# Editing a nanobody against a bacterial DUF721 domain-containing protein

Target: MKSKRKKTKGFDSLSDILPNVINTFRHSPDEKLLQVFEIWNQAVGESVSQNAQPSAFKGRLLLVEVNSSVWMHQLQFLKEDIIRKINETMEEEVVEDIKFKIGTP

Starting nanobody, numbered sequentially like the target: QVQLVESGGGSVQPGGSLRLSCVVSGYTSSVIKTGWFRQVPGKGLEWVSGIRRSDGATYYADSVKGRFTISQDNAKNTVYLQMNSLKPEDTAMYYCAAAALPPGTGGLVIYWGKGTQVTVSS

Computed backbone of the complex, before any changes:
């Protein structure tokens, strides 16, 4: 993004630096995945979390590894509700869609 | 806390139609979505369709799109699955399921019905 900065009088260097560092850190793909991982059990419950785990982000697509086709089908049933719960807990639209794939969680 | 009772299964010829019903009772205010799964003999459980209680949004597996229609009557706590153009591959035990957020659990819980058999054969 091009920044057209006016000359800033009374610039608070720490205030300006901290928000930029925080925003950069918060938008890191690894940081978002860790944050989602931390709330995963709360969002889906213990039983589901033992059989399905977030594995990566591809943009706003959350990849979730699931250990069986039975669990995959149950999670397809819940997909939109899981997205809502994650985004509400994160207070940000972090996930737009989820793709489930069979794998070892 | 939530009970589901399916009905409307039976035997039909290919190309036929059936309507399944699922009556949801108990702590129904915790239910956010109701749907259908099926289990084909020798295969695992397969999601078929879902409907969100609050706004009536509908969802379908690709294998049934255009042939099956899910609907709800919230005044009767009943969900329906209209199955048209039935194929032998649709032969399965069909289960009604409800997704709920019961107080104090912090997570989604699925309640299951007993199932109703659908058989499509000539």
């Amino acid at each position: 993004m091009k920044s057209k900065r006016k000359k800033t009088k009374g610039f608070d260097s720490l205030s300006d630096i901290l928000p930029n560092v925080i925003n950069t850190f918060r938008h890191s793909p690894d940081e978002k995945l860790l944050q989602v991982f931390e709330i995963w059990n709360q969002a889906v419950g213990e039983s589901v979390s033992q059989n399905a785990q977030p594995s990566a982000f591809k943009g706003r697509l959350l990849l979730v590894e699931v250990n069986s086709s039975v669990w995959m089908h149950q999670l397809q049933f819940l997909k939109e509700d899981i997205i809502r719960k994650i985004n509400e807990t994160m207070e940000e639209e972090v996930v737009e869609d989820i793709k489930f794939k069979i794998g070892t969680p | 806390q939530v009970q589901l009772v399916e009905s409307g299964g039976g035997s039909v010829q290919p190309g036929g139609s059936l309507r399944l019903s699922c009556v949801v009772s108990g702590y129904t205010s915790s239910v956010i979505k109701t749907g259908w799964f099926r289990q084909v003999p020798g295969k695992g459980l397969e999601w078929v369709s879902g409907i969100r209680r609050s706004d009536g949004a509908t969802y379908y597996a690709d294998s049934v799109k255009g042939r099956f229609t899910i609907s709800q009557d919230n005044a009767k706590n009943t969900v329906y699955l209209q199955m048209n153009s039935l194929k032998p591959e649709d032969t399965a035990m069909y289960y009604c399921a409800a997704a709920a957020l019961p107080p104090g659990t912090g997570g989604l819980v699925i309640y299951w019905g007993k199932g109703t058999q659908v058989t499509v054969s000539s």

All structures and binding effects here are computed and would need confirming by experiment.

## Arginine 52 to tyrosine, alanine 99 to leucine

True or false: these edits weaken predicted binding?

True, severely. In the starting design, our first reference, CDR2's Arg52 lies against the target's like-charged Arg84, and CDR3's Ala99 against its Phe77. The mutant has no reliable pose. Leucine may crowd Phe77, but neither edit can be singled out.

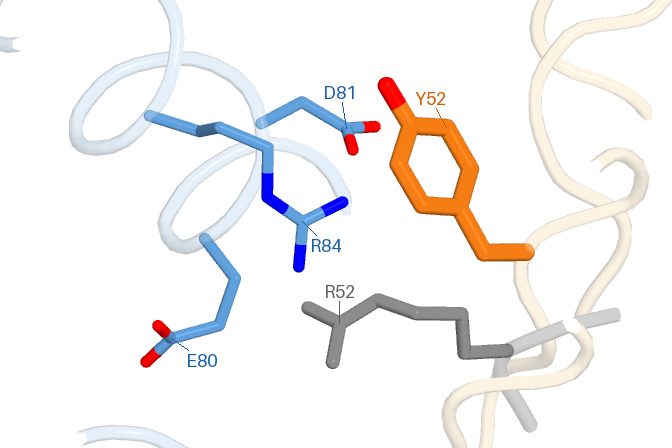
Arginine 52 to tyrosine near Glu80, Asp81 and Arg84, with the old side chain gray, the new orange and target residues blue. Throughout, dashed lines are the polar contacts of just the one model drawn; the text goes by what most predictions agree on, which may be fewer bonds.

## Glycine 106 to glutamine

Does this CDR3 edit help or harm predicted binding?

It helps, and the mutant becomes the reference. Glycine grazes the target's Gln42, while glutamine brushes Asn41, Gly45 and Glu46. Such faint contacts leave the gain unexplained.

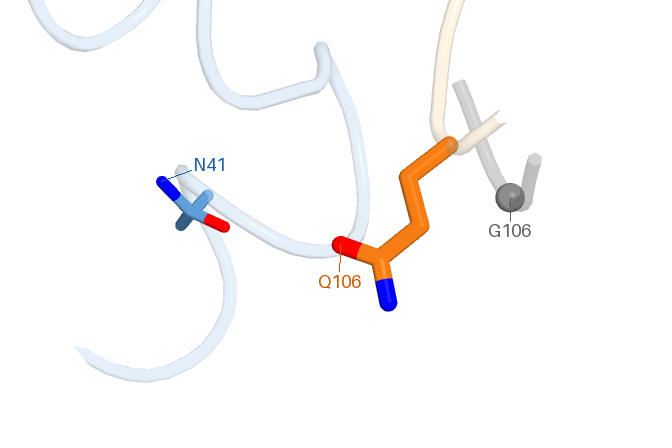
Glycine 106 to glutamine beside the target's Asn41.

## Isoleucine 32 to alanine

How does predicted binding shift, if at all, with this CDR1 edit?

It falls. Isoleucine rests against the target's Asp81, which alanine scarcely reaches. The binder's Leu108 gains contact with the target's Ile82, apparently too little to compensate.

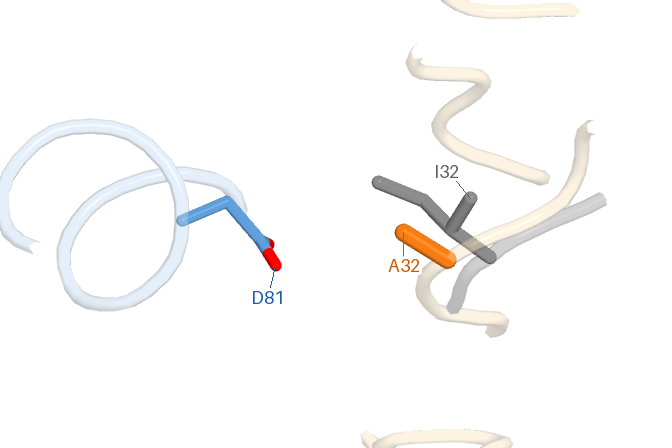
Isoleucine 32 to alanine beside the target's Asp81.

## Leucine 108 to phenylalanine

Are this mutant and the reference predicted to bind about equally?

No, the mutant does far better and becomes the reference. In CDR3, leucine meets the target's Leu78, whereas phenylalanine also reaches Val44, Asp81 and Ile82. The broad ring probably fills a largely hydrophobic patch between helices.

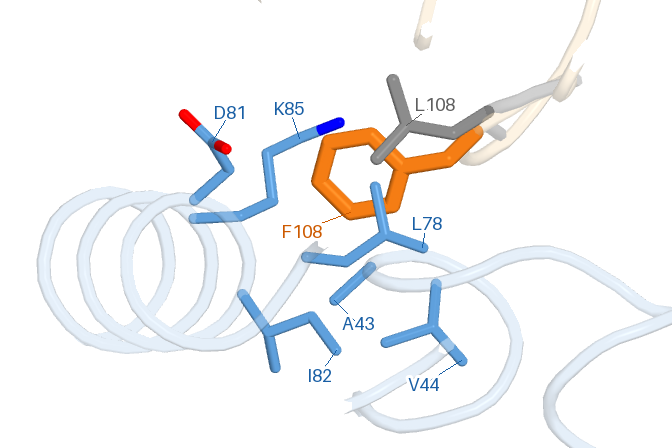
Leucine 108 to phenylalanine among the target's Val44, Leu78, Asp81 and Ile82.

## Isoleucine 110 to valine

True or false: this CDR3 edit weakens predicted binding?

True. Isoleucine sits against the target's Gln74 and Leu78, but valine only skims Gln74. Shortening the side chain seems to cost useful packing along this helix.

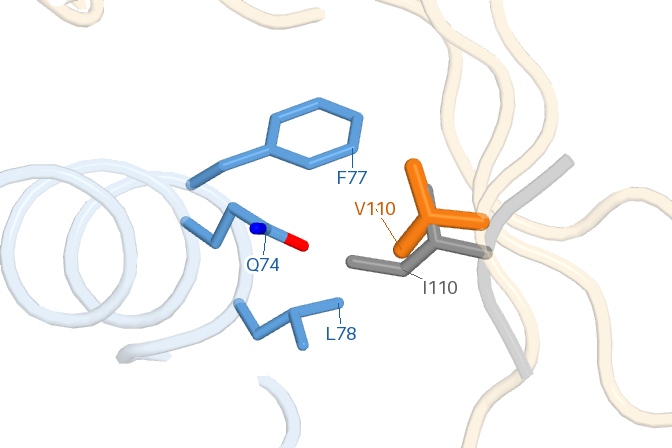
Isoleucine 110 to valine near the target's Gln74, Phe77 and Leu78.

## Arginine 53 to proline

Is this CDR2 edit expected to help or harm binding?

Neither, really, so the reference stays. Neither residue keeps steady contact with the target. The binder's Ala97 settles against the target's Phe77, without evident benefit.

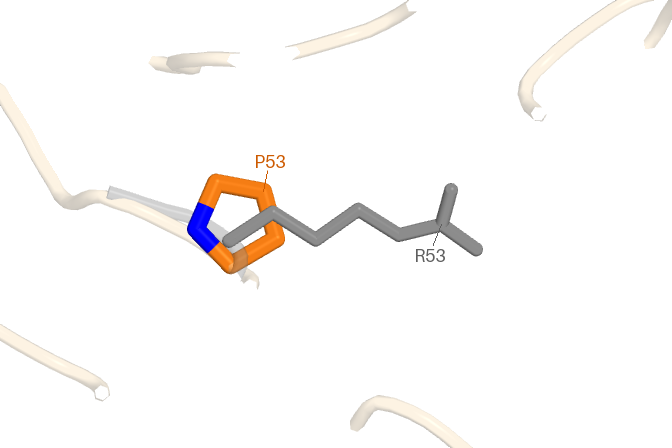
Arginine 53 to proline, with no target residue close enough to draw.

## Threonine 28 to isoleucine

Could you tell me how modelled binding shifts with this CDR1 edit?

It hardly moves, and the edit is dropped. Neither residue steadily touches the target, so the added hydrophobic surface presumably has nothing to bury against.

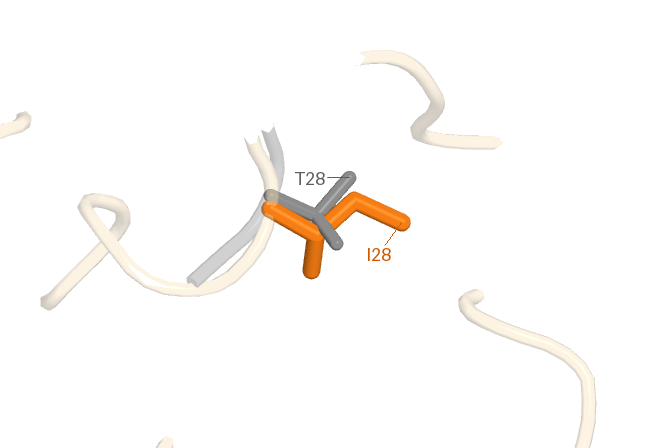
Threonine 28 to isoleucine, with no target residue close enough to draw.

## Alanine 97 to methionine, phenylalanine 108 to isoleucine

Does this CDR3 mutant roughly match the reference in predicted binding?

No, it is far worse, with no dependable pose. In the reference, Ala97 grazes the target's Phe77 and Phe108 covers the patch around Leu78. Crowding by methionine, loss of the ring, or both could be responsible.

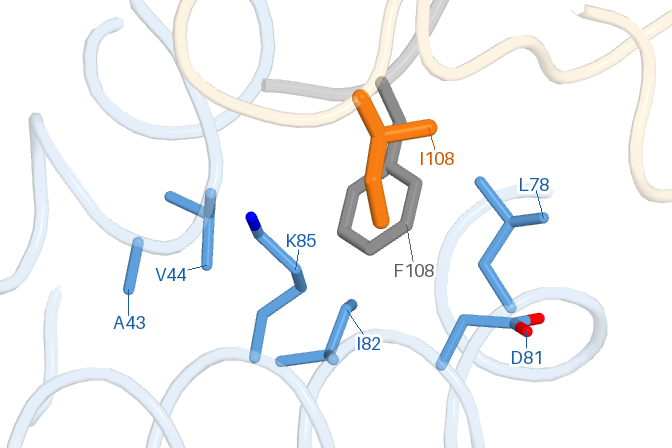
Phenylalanine 108 to isoleucine among the target's Val44, Leu78, Asp81 and Ile82.

## Tyrosine 59 to tryptophan

True or false: this CDR2 edit weakens predicted binding?

False; it barely shifts, and tyrosine stays. Both rings lie against the target's Glu80, and tryptophan adds a hydrogen bond to it. However, the binder's Arg52 loses the salt bridge it makes with the target's Asp81 in the reference, perhaps cancelling the gain.

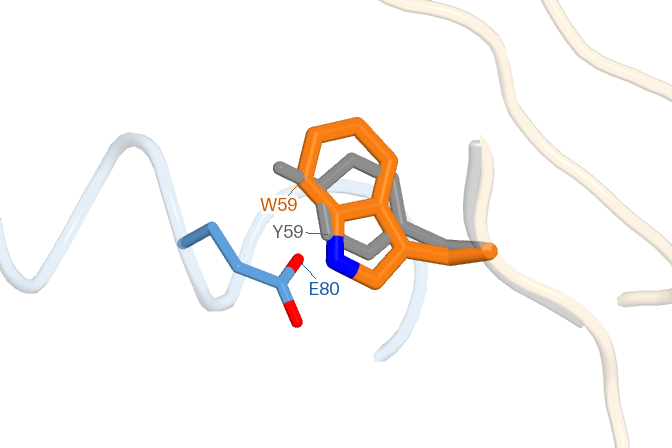
Tyrosine 59 to tryptophan beside the target's Glu80.

## Glycine 50 to histidine, glycine 107 to arginine

Do these edits help or harm predicted binding?

They harm it greatly. Both glycines only graze the target, whereas His50 in CDR2 presses on its Phe77 and Arg107 in CDR3 on its Gly45. The binder's Phe108 trades the target's Val44 for Ala43, and Arg52 loses Asp81 and Arg84. The added bulk may displace the binder, though neither edit is isolated.

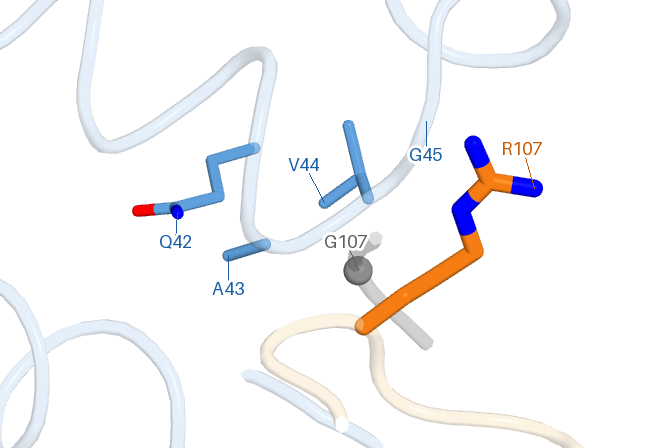
Glycine 107 to arginine near the target's Ala43, Val44 and Gly45.

## Tyrosine 59 to leucine

Which way, if any, does computed binding move with this edit?

Downward. Leucine still meets the target's Glu80, while the binder's Arg52 loses its salt bridge to Asp81. Tryptophan loses that bridge too without a net cost, suggesting that an aromatic side chain able to hydrogen-bond suits this spot better.

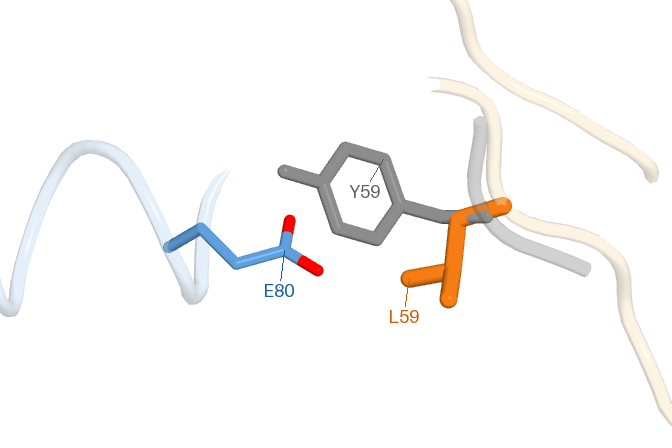
Tyrosine 59 to leucine beside the target's Glu80.

## Phenylalanine 108 to valine

Is this mutant expected to bind about as well as the reference?

No, far worse. Valine keeps the target's Leu78 but gives up Val44, Asp81 and Ile82. The binder's Ile32 and Ile110 also slip off the target's Asp81 and Leu78, respectively, so the ring may help seat its neighbours.

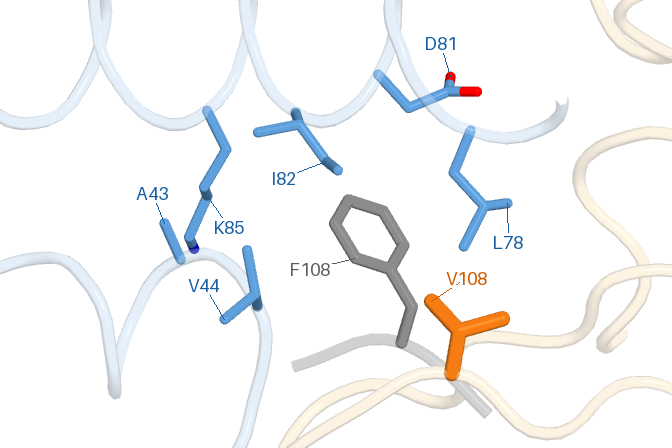
Phenylalanine 108 to valine among the target's Val44, Leu78, Asp81 and Ile82.

## Glycine 107 to glutamate

True or false: this CDR3 edit weakens predicted binding?

False; it stays about level, and glycine is kept. Where glycine skims the target, glutamate rests on Gly45 and Glu46 and hydrogen-bonds to Glu46's backbone and Ser47. The binder's Gln106 and Phe108 also reach the target's Lys85. These gains may be offset as the binder's Arg52, Phe108 and Ile110 lose the target's Asp81, Val44 and Leu78, respectively.

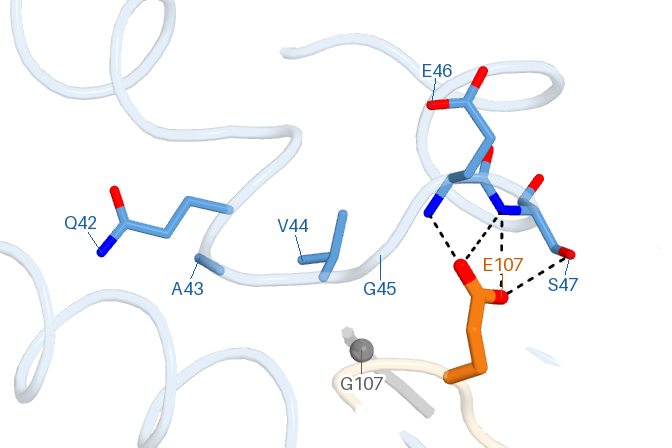
Glycine 107 to glutamate near the target's Gly45, Glu46 and Ser47.

## Arginine 53 to proline, alanine 99 to glycine

Does this pair help or harm modelled binding?

It helps, and both edits enter the reference. Position 53 remains clear of the target. Gly99 only brushes the target's Phe77, where alanine sat firmly, but the binder's Ala97 and Ile110 now close on that ring, and Phe108 reaches the target's Lys85. Proline alone changes little, so glycine probably drives the gain, perhaps by letting CDR3 settle closer.

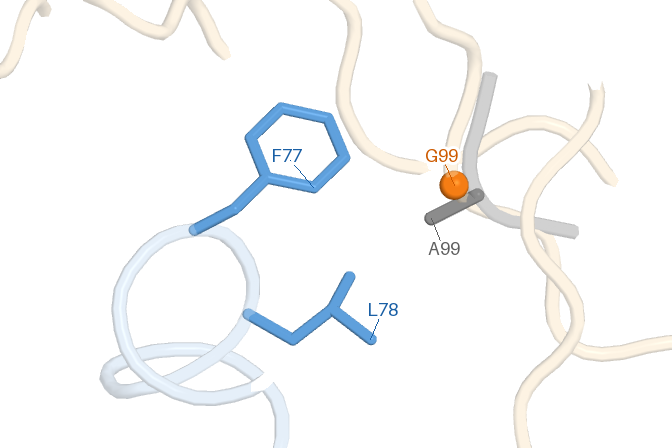
Alanine 99 to glycine near the target's Phe77 and Leu78.

## Isoleucine 32 to phenylalanine

How does predicted binding respond to this CDR1 edit?

It drops sharply. Phenylalanine keeps isoleucine's contact with the target's Asp81 and adds Leu78, so the contacts don't explain the loss. Since alanine also does worse, this site may need a medium-sized side chain.

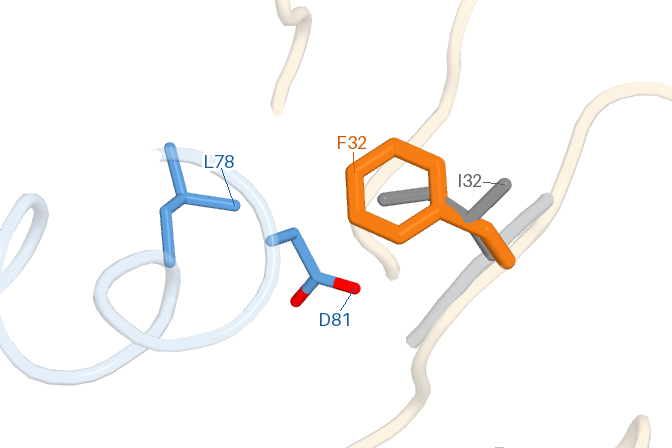
Isoleucine 32 to phenylalanine near the target's Leu78 and Asp81, with the old binder laid onto the new pose.

## Glycine 50 to leucine, leucine 101 to valine

Are this mutant and the reference about equal in predicted binding?

No, the mutant is far worse and its placement is uncertain. In the reference, CDR2's Gly50 grazes the target's Phe77, and CDR3's Leu101 its Lys85. Both mutants that enlarge position 50 fare badly, hinting at limited room, but each carries another edit.

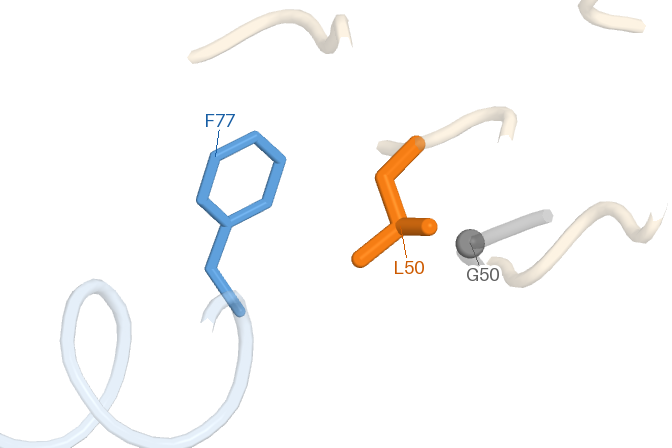
Glycine 50 to leucine beside the target's Phe77.

## Phenylalanine 108 to leucine

True or false: restoring the original leucine weakens predicted binding?

True, greatly, and no trustworthy pose emerges. The reference's Phe108 nestles among the target's Val44, Leu78, Asp81, Ile82 and Lys85, with a backbone hydrogen bond to Val44. Leucine probably cannot span this patch, even with the other edits present.

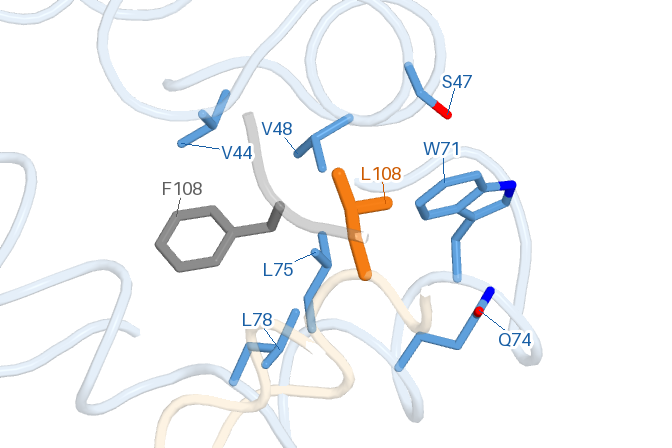
Phenylalanine 108 to leucine near the target's Val44, Val48 and Leu78, with the mutant laid onto the earlier design's pose.

## What does this target want from a binder?

The best design carries Pro53, Gly99, Gln106 and Phe108. It is predicted to bind far better than the start, with a confidently modelled interface.

Final sequence: QVQLVESGGGSVQPGGSLRLSCVVSGYTSSVIKTGWFRQVPGKGLEWVSGIRPSDGATYYADSVKGRFTISQDNAKNTVYLQMNSLKPEDTAMYYCAAGALPPGTQGFVIYWGKGTQVTVSS

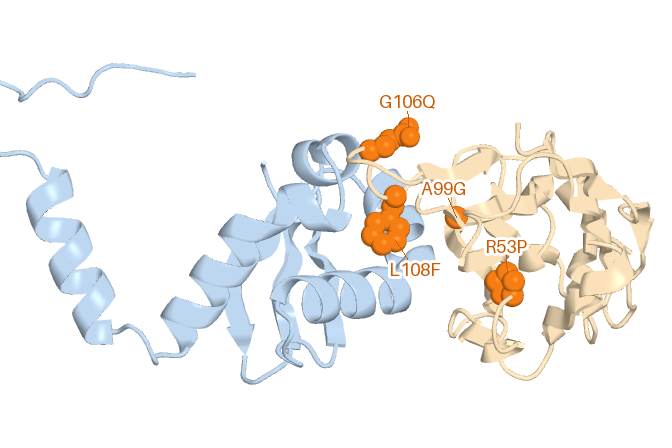
The final complex, with the target pale blue, the binder pale orange and side chains that differ from the start as orange spheres.

The predictions favor, above all, an aromatic ring at binder position 108, in the patch formed by the target's Val44, Leu78 and Ile82. They also favor isoleucine at 110 against the target's Gln74, Phe77 and Leu78, isoleucine at 32 against Asp81, and tyrosine or tryptophan at 59 against Glu80. Glycine at 99 appears to leave useful room around the target's Phe77, and glutamine at 106 helps for unclear reasons.

The binder's Lys33 forms salt bridges with the target's Glu80 and Asp81, and Arg52 also pairs with Asp81. Framework residues Phe37, Leu45, Glu46, Trp47 and Trp112 cover the target's helix from Val70 to Phe77. None of these is edited alone, so their importance is inferred from contacts.

The predictions argue against smaller aliphatic residues at binder position 108, valine at 110, alanine or phenylalanine at 32, and leucine at 59. More tentatively, they discourage bulk at 50, 97 and 99, beside the target's Phe77. Extra contacts seem to pay only when the existing packing survives.